Substitutions in a minibinder against a DUF4303 protein

The target is a DUF4303 domain-containing protein from Erysipelothrix.

Target sequence: MTVSKRTAVANFKRDLIDAVTTSVKTLLDSEIDIIFNALALEANLETLEITVSMNTEFDFHRKRRYYERNSEETVSIVDLRYSIRDWNYQAIAVIQPMPDNLYEAYYAKKPESYLELLTNTLLEFEESECFIKIPKDSTFLTLAMGTEETIDASFMRYAALKTKREARLNI

Starting binder sequence: MSALLRRRVERFAALRGLDDAEIVEASSSDRDDADGSRRFFSLRLRRRSGRRTLNIAAQQTASGTFILFLKLPRRR

This is the structural model for those sequences.
Amino acid sequence: MTVSKRTAVANFKRDLIDAVTTSVKTLLDSEIDIIFNALALEANLETLEITVSMNTEFDFHRKRRYYERNSEETVSIVDLRYSIRDWNYQAIAVIQPMPDNLYEAYYAKKPESYLELLTNTLLEFEESECFIKIPKDSTFLTLAMGTEETIDASFMRYAALKTKREARLNI
Amino acid sequence: MSALLRRRVERFAALRGLDDAEIVEASSSDRDDADGSRRFFSLRLRRRSGRRTLNIAAQQTASGTFILFLKLPRRR
């Protein structure tokens, strides 16, 4: 093992931001007059793959009407809105930015710290020109979550780390 | 193409609903920019039991891993 944790973190952030930037730009080049309501980075802690996903308010309501016609029970609007597997642009890219051996060395006993790294990387991406140029509606949100994590846990981590980042940078 | 890249391509295809797919076309090129040289791959996959295809681009990162993403046609 010759790669330090600091180097592994730097490579993770650079590579993941590259993946998000490339996939978002590709999607924007392929769509005309699209406005998004969400962007998500979802981490699978078994494969260490991270997917990039996006949705629109139009596609959310289309999926909601589909379930209303084809389900025996009411679908929670909140649960559907944050169900990445139902998003129109789910998994448009995938990357493994942390090699297995480095994850085992630095994160396997503390997977919460890995999810914090993911969330901090999303917060850094949100400062980029690429993110600023995404057409967004008033409901737009970002998500950094593990595939087996509750949405509430993801929101709490995001809020806490965003507050810490703003305090550190005097924003 | 390396065994690692092939495995990741197969997993990505499965995420996209294309199980049991095989690569039917592959090409690569290098592109230099201000951040250095990048290796790009263009891959077409086809399900063995049908006509469904998936077009994937792969881009090697500075640290040597791969970003896999969908090749999307431009819309009007």
């Amino acid at each position: 093992m010759t790669v330090s944790k600091r180097t592994a973190v730097a490579n993770f952030k650079r590579d993941l931001i590259d993946a998000v930037t490339t996939s978002v730009k590709t999607l924007l080049d392929s769509e005309i007059d699209i406005i998004f309501n969400a962007l998500a980075l979802e981490a699978n802690l078994e494969t260490l793959e991270i997917t990039v996903s996006m949705n629109t308010e139009f596609d959310f309501h289309r999926k909601r009407r589909y379930y209303e016609r084809n389900s025996e029970e009411t679908v929670s609007i909140v649960d559907l809105r944050y169900s990445i597997r139902d998003w129109n642009y789910q998994a448009i890219a995938v990357i493994q930015p942390m090699p297995d051996n480095l994850y085992e060395a630095y994160y396997a006993k503390k997977p919460e710290s890995y999810l914090e790294l993911l969330t901090n990387t999303l917060l850094e991406f949100e400062e980029s020109e690429c993110f600023i140029k995404i057409p967004k509606d008033s409901t737009f949100l970002t998500l950094a979550m593990g595939t087996e994590e509750t949405i509430d846990a993801s929101f709490m981590r995001y809020a806490a780390l965003k507050t810490k980042r703003e305090a550190r940078l005097n924003i | 193409m390396s065994a690692l890249l092939r495995r990741r391509v197969e997993r990505f295809a499965a995420l996209r609903g294309l199980d049991d797919a095989e690569i039917v076309e592959a090409s690569s090129s290098d592109r230099d920019d201000a951040d250095g040289s990048r290796r790009f791959f263009s891959l077409r996959l086809r399900r063995r039991s049908g006509r469904r295809t998936l077009n994937i681009a792969a881009q090697q990162t500075a640290s040597g891993t791969f970003i896999l993403f969908l090749k999307l046609p431009r819309r009007r």

All structures and binding effects described here are computed predictions, not measurements.

Problem. Does the binder variant Arg11Tyr, Phe12Val, Arg75His improve binding to the target?

Solution. No, it is a large predicted regression, with no reliable bound structure. In the binder's first helix, Arg11 forms a salt bridge with target Glu49 and Phe12 rests on target Ala93 and Val94, while loop residue Arg75 pairs with target Glu31. Giving up charge pairs while shrinking a hydrophobic contact probably costs too much. The starting design remains the current lead.

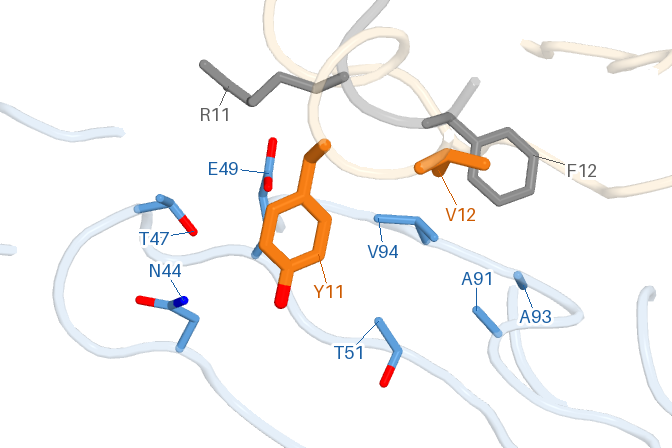
Arg11Tyr and Phe12Val near target Glu49, Ala93 and Val94, with old side chains gray, new ones orange and target residues blue. Here and below, any dashes link polar atoms that lie close in one sampled model; some don't hold up in repeat predictions, and the text doesn't count them.

Problem. After Leu15Phe and Phe66Tyr, does binding go down?

Solution. Yes, predicted binding falls sharply. Binder Leu15, in the helix, only grazes target Thr51 and Gln90, and binder Phe66, in the fourth strand, skims target Val94 to Gln96. Both grow larger, but these faint contacts do not explain why the variant finds no convincing placement.

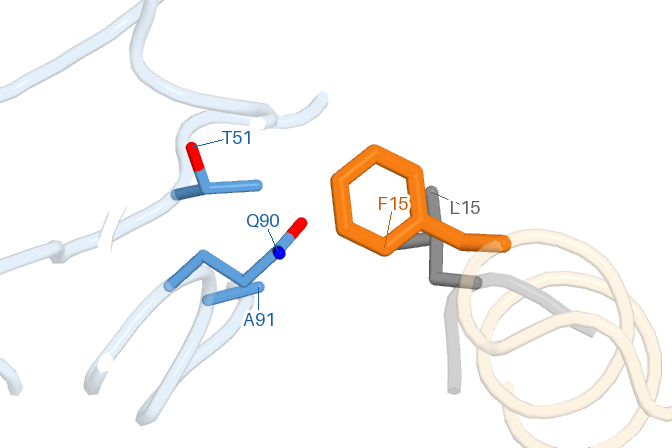
Leu15Phe beside target Thr51, Gln90 and Ala91.

Problem. Phe66Glu with Leu68Gln: good idea or bad idea for binding?

Solution. Bad idea; modelled binding drops steeply, and the complex becomes uncertain. Leu68, in the binder's fourth strand, holds target Val94 through both a backbone hydrogen bond and packing. Polar side chains here and at binder position 66 probably suit this hydrophobic target strand poorly.

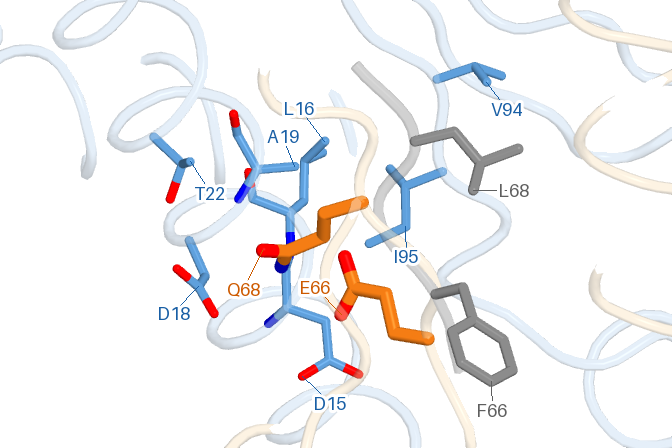
Leu68Gln and Phe66Glu overlaid on the earlier design's pose, near target Thr22, Val94 and Ile95.

Problem. Say we put Phe66Tyr and Phe69Thr into the binder. Gain, loss, or no real change?

Solution. A predicted gain, and this variant becomes the current lead. In the fourth strand, Phe69 lies against target Thr22 and Ala93, whereas Thr69 meets target Ser23. A small polar residue may suit that part of the target helix. Binder Tyr66 stays marginal, and binder Gln59 loses its hydrogen bond to target Asp18, so the contacts give no clear account of which substitution helps.

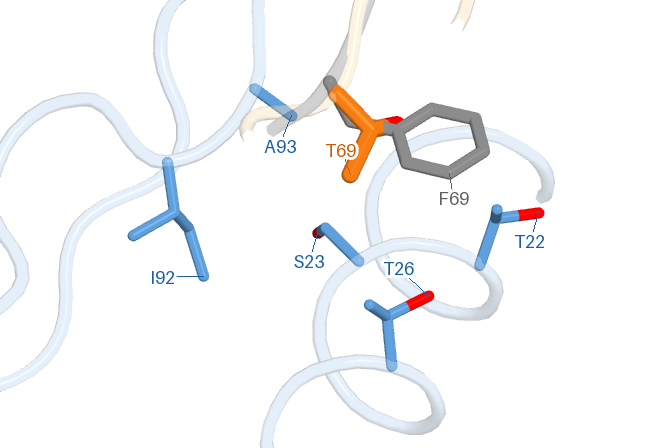
Phe69Thr among target Thr22, Ser23 and Ala93.

Problem. Is Phe12Ile with Tyr66Phe an improvement on the current lead?

Solution. No, the prediction is much worse. Binder Ile12 keeps target Val94 but misses Ala93, and binder Leu68 stops packing against Val94. The restored Phe66 only brushes the target. New contacts, including a salt bridge from binder Arg8 to target Glu49, do not compensate. Position 12 may need the reach of a ring, though the reversion could also matter.

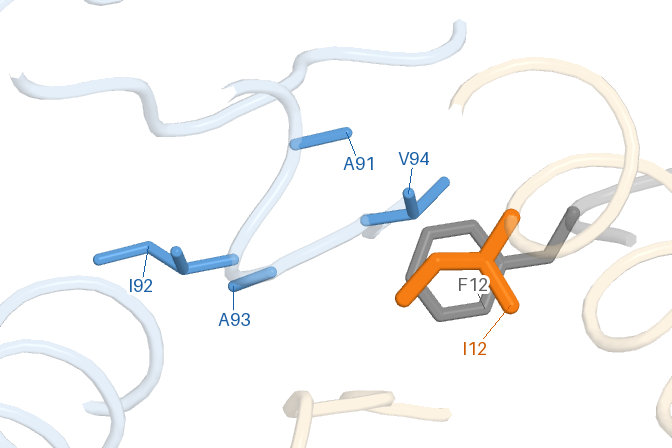
Phe12Ile beside target Ala93 and Val94.

Problem. Does binding weaken after Leu68Phe and Arg74Leu?

Solution. Yes, it is expected to weaken greatly. Binder Phe68 keeps the backbone bond to target Val94 but leans on Gln96 instead, and binder Thr65 loses its hold on target Ile95 and Gln96. Loop position 74 gives up only a glancing contact with target Ser30. The likelier cause is the bulky ring disturbing the paired strands.

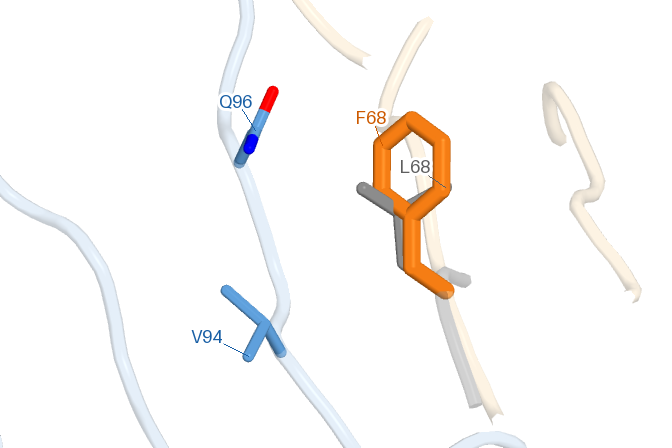
Leu68Phe with target Val94 and Gln96.

Problem. Phe12Tyr, Arg52Asp and Arg75Pro together: good idea or bad?

Solution. Good idea; predicted affinity rises, and all three enter the current lead. Binder Tyr12 retains the packing against target Ala93 and Val94 and adds hydrogen bonds to the backbone of Ala91, Ile92 and Ala93. Binder loop position 75 trades target Glu31 for Ser30 and Ile32, while loop position 52 has no lasting contact either way. The new hydroxyl is an attractive explanation, but no variant isolates it.

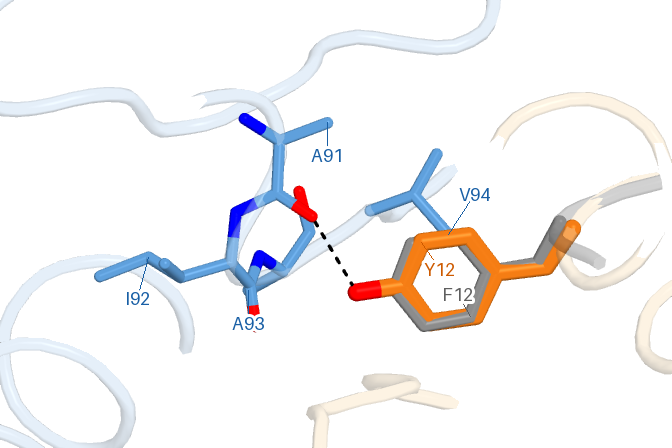
Phe12Tyr alongside target Ala91, Ile92, Ala93 and Val94.

Problem. Suppose we introduce Leu5Asp and Arg16His. Gain, loss, or no real change?

Solution. A computed loss. Both sit in the binder's first helix. Arg16 hydrogen-bonds to the backbone of target Gln90 and Ala91; His16 keeps only Ala91, also packing against it. Binder Arg8 loses a salt bridge with target Glu49. Position 5 makes no stable target contact, so any harm from aspartate would be indirect, perhaps through a less stable helix.

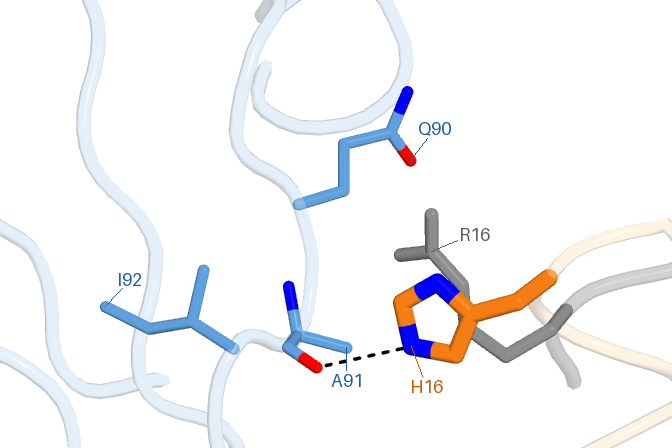
Arg16His near target Gln90, Ala91 and Ile92.

Problem. Do Leu68Arg and Pro73Lys make a better binder?

Solution. No, they bring a large predicted regression and no trustworthy complex. Arginine places a long, charged side chain where leucine covers target Val94, probably a poor match. Binder Pro73 hardly reaches target Ser30, although replacing it could loosen its loop.

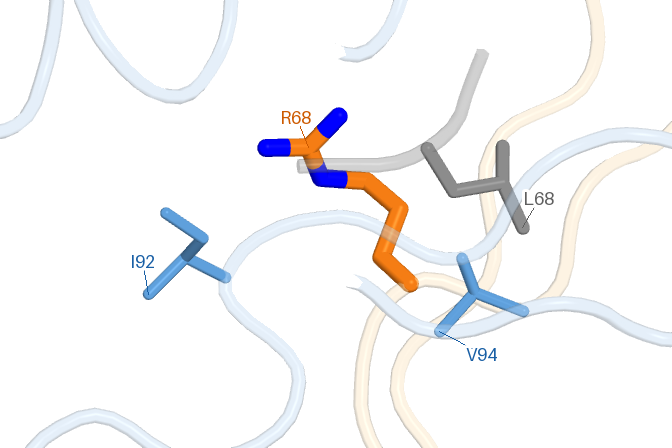
Leu68Arg near target Ile92 and Val94.

Problem. With Thr61Val and Leu72Ile, does binding fall?

Solution. Yes, it is predicted to fall a long way, with no dependable docking. Thr61, in the binder's third strand, hydrogen-bonds to target Asp15, and valine has a similar shape but lacks the hydroxyl. Binder loop residue Leu72 nestles against target Leu27 and Ser30, where isoleucine's different branching may fit less well. Either could be responsible.

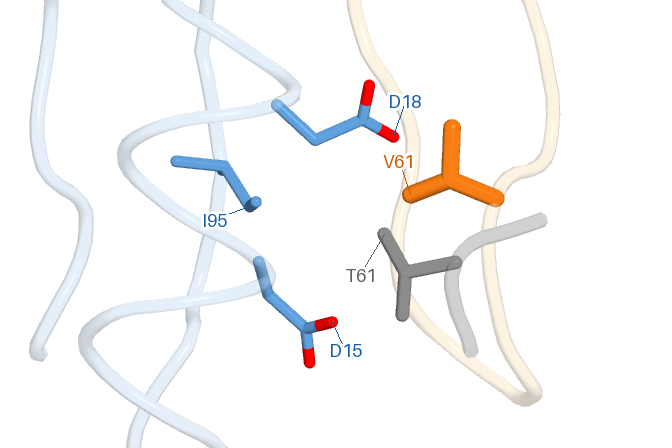
Thr61Val near target Asp15, Asp18 and Ile95.

Problem. What about Arg38Lys with Ile67Leu: good idea or bad?

Solution. Neither, really. Modelled binding holds about steady, and the current lead stays. In the binder's second strand, Lys38 fails to keep arginine's salt bridge with target Asp18. In the fourth, position 67 shifts from target Asp18 and Ala19 to Ala19 and Thr22. The salt bridge seems dispensable, unless leucine makes up for it.

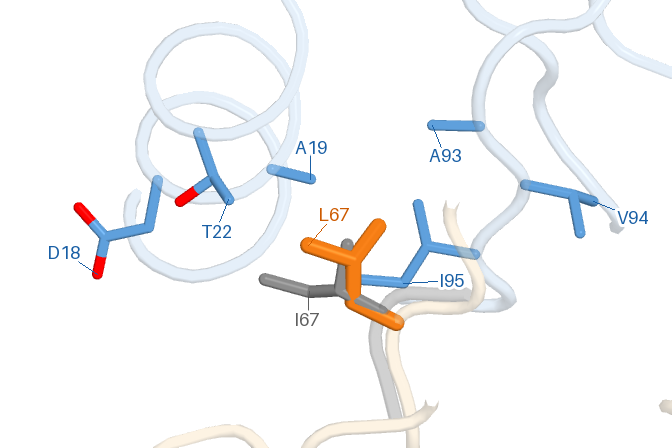
Ile67Leu beside target Asp18, Ala19 and Thr22.

Problem. Say the binder receives Leu15Phe and Arg38Val. Gain, loss, or no real change?

Solution. A predicted loss. Phe15 settles against target Ala91, but binder Tyr12 loses its contacts with target Ala93, and Val38 cannot pair with target Asp18. Since the previous variant tolerates losing that salt bridge, suspicion falls on the larger residue at 15, which may crowd Tyr12.

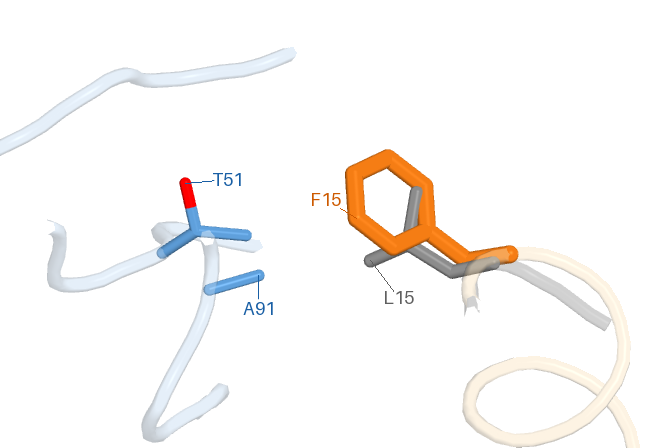
Leu15Phe with target Thr51 and Ala91.

Problem. Does the Arg16Glu, Arg38Tyr variant represent an improvement?

Solution. No, it is a severe regression in the prediction. Binder Glu16 loses the hydrogen bonds to the backbone of target Gln90 and Ala91, plausibly because glutamate cannot donate to carbonyl oxygens. Tyr38 makes no lasting contact in place of the salt bridge, and binder Ser63 loses a hydrogen bond to target Arg14.

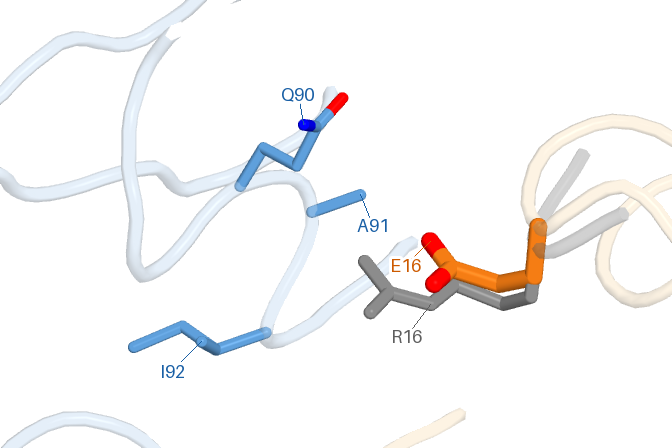
Arg16Glu near target Gln90, Ala91 and Ile92.

Problem. After Arg16His and Arg76Leu, does binding go down?

Solution. No, predicted binding goes up instead, and both join the current lead. His16 again replaces arginine's hydrogen bonds with a bond and packing at target Ala91. Binder Tyr12 and Leu15 close in on that alanine, and binder Ser63 gains a bond to target Asn11, although binder Leu70 releases target Ile92. Terminal position 76 has no persistent contact before or after. Histidine fares worse alongside Leu5Asp, so the partner matters: Asp5 may hurt, Leu76 may help, or both.

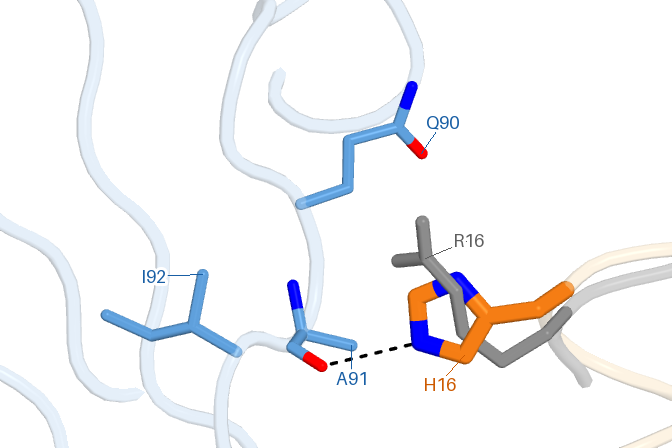
Arg16His beside target Gln90, Ala91 and Ile92.

Problem. Arg11Val plus Gln59Glu: good idea or bad for binding?

Solution. Bad idea; computed binding drops. Val11 forfeits arginine's salt bridge with target Glu49 and its packing against Thr47. Glu59, in the binder's third strand, puts a negative charge near target Asp18, where glutamine merely grazes Thr22. Both changes probably suit these acidic sites poorly.

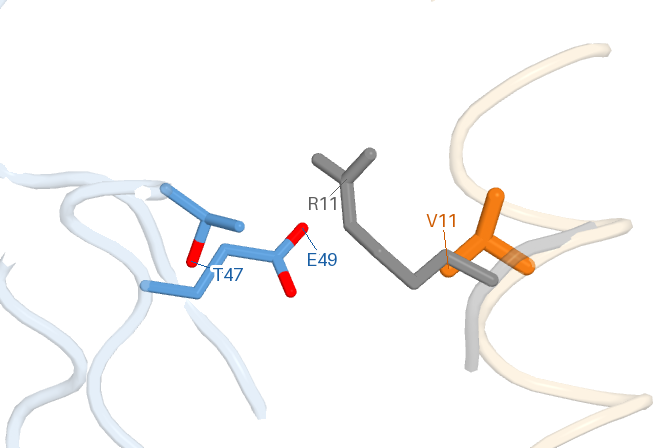
Arg11Val near target Thr47 and Glu49.

Problem. Suppose we combine Ala62Val, Thr65Val and Leu68His. Gain, loss, or no real change?

Solution. A large predicted loss, with no credible bound arrangement. In the current lead, loop residue Ala62 touches target Arg14, Thr65 packs against target Ile95 and bonds to the Gln96 backbone, and Leu68 covers target Val94. Added bulk, a missing hydroxyl and a polar ring could each contribute.

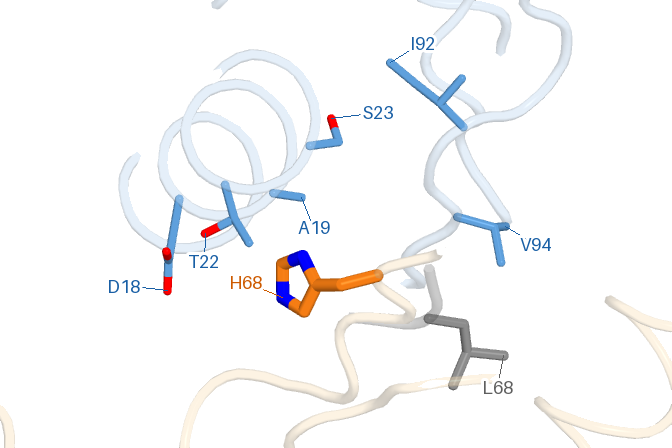
Leu68His overlaid on the earlier design's pose, near target Ile92 and Val94.

The best design overall carries Phe12Tyr, Arg16His, Arg52Asp, Phe66Tyr, Phe69Thr, Arg75Pro and Arg76Leu. It is predicted to bind far better than the start, with a confidently modelled interface.

Final sequence: MSALLRRRVERYAALHGLDDAEIVEASSSDRDDADGSRRFFSLRLRRRSGRDTLNIAAQQTASGTYILTLKLPRPL

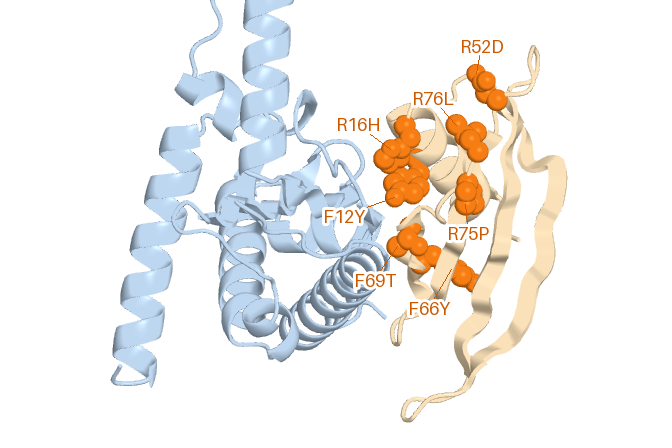
The whole final complex, with the target pale blue, the binder pale orange and side chains that differ from the start as orange spheres.

The predictions favor a binder whose fourth strand pairs with the target strand around Val94, with Leu68 packing there, Thr65 and Ile67 against target Ile95, and a small Thr69 by target Ala93. From the binder's helix, they favor Tyr12, offering both ring and hydroxyl, a hydrogen-bond donor at 16 toward target Ala91, and arginines at 8 and 11 facing target Glu49. Binder Thr61 and Ser63 supply hydroxyls suited to target Asp15.

Because substitutions always come in groups here, the cautions are inferences. The predictions argue against polar, charged or aromatic replacements for binder Leu68, smaller aliphatic residues at 12, phenylalanine at 15, acids at 16 or 59, and giving up the charge at 11 or the hydroxyls at 61 and 65.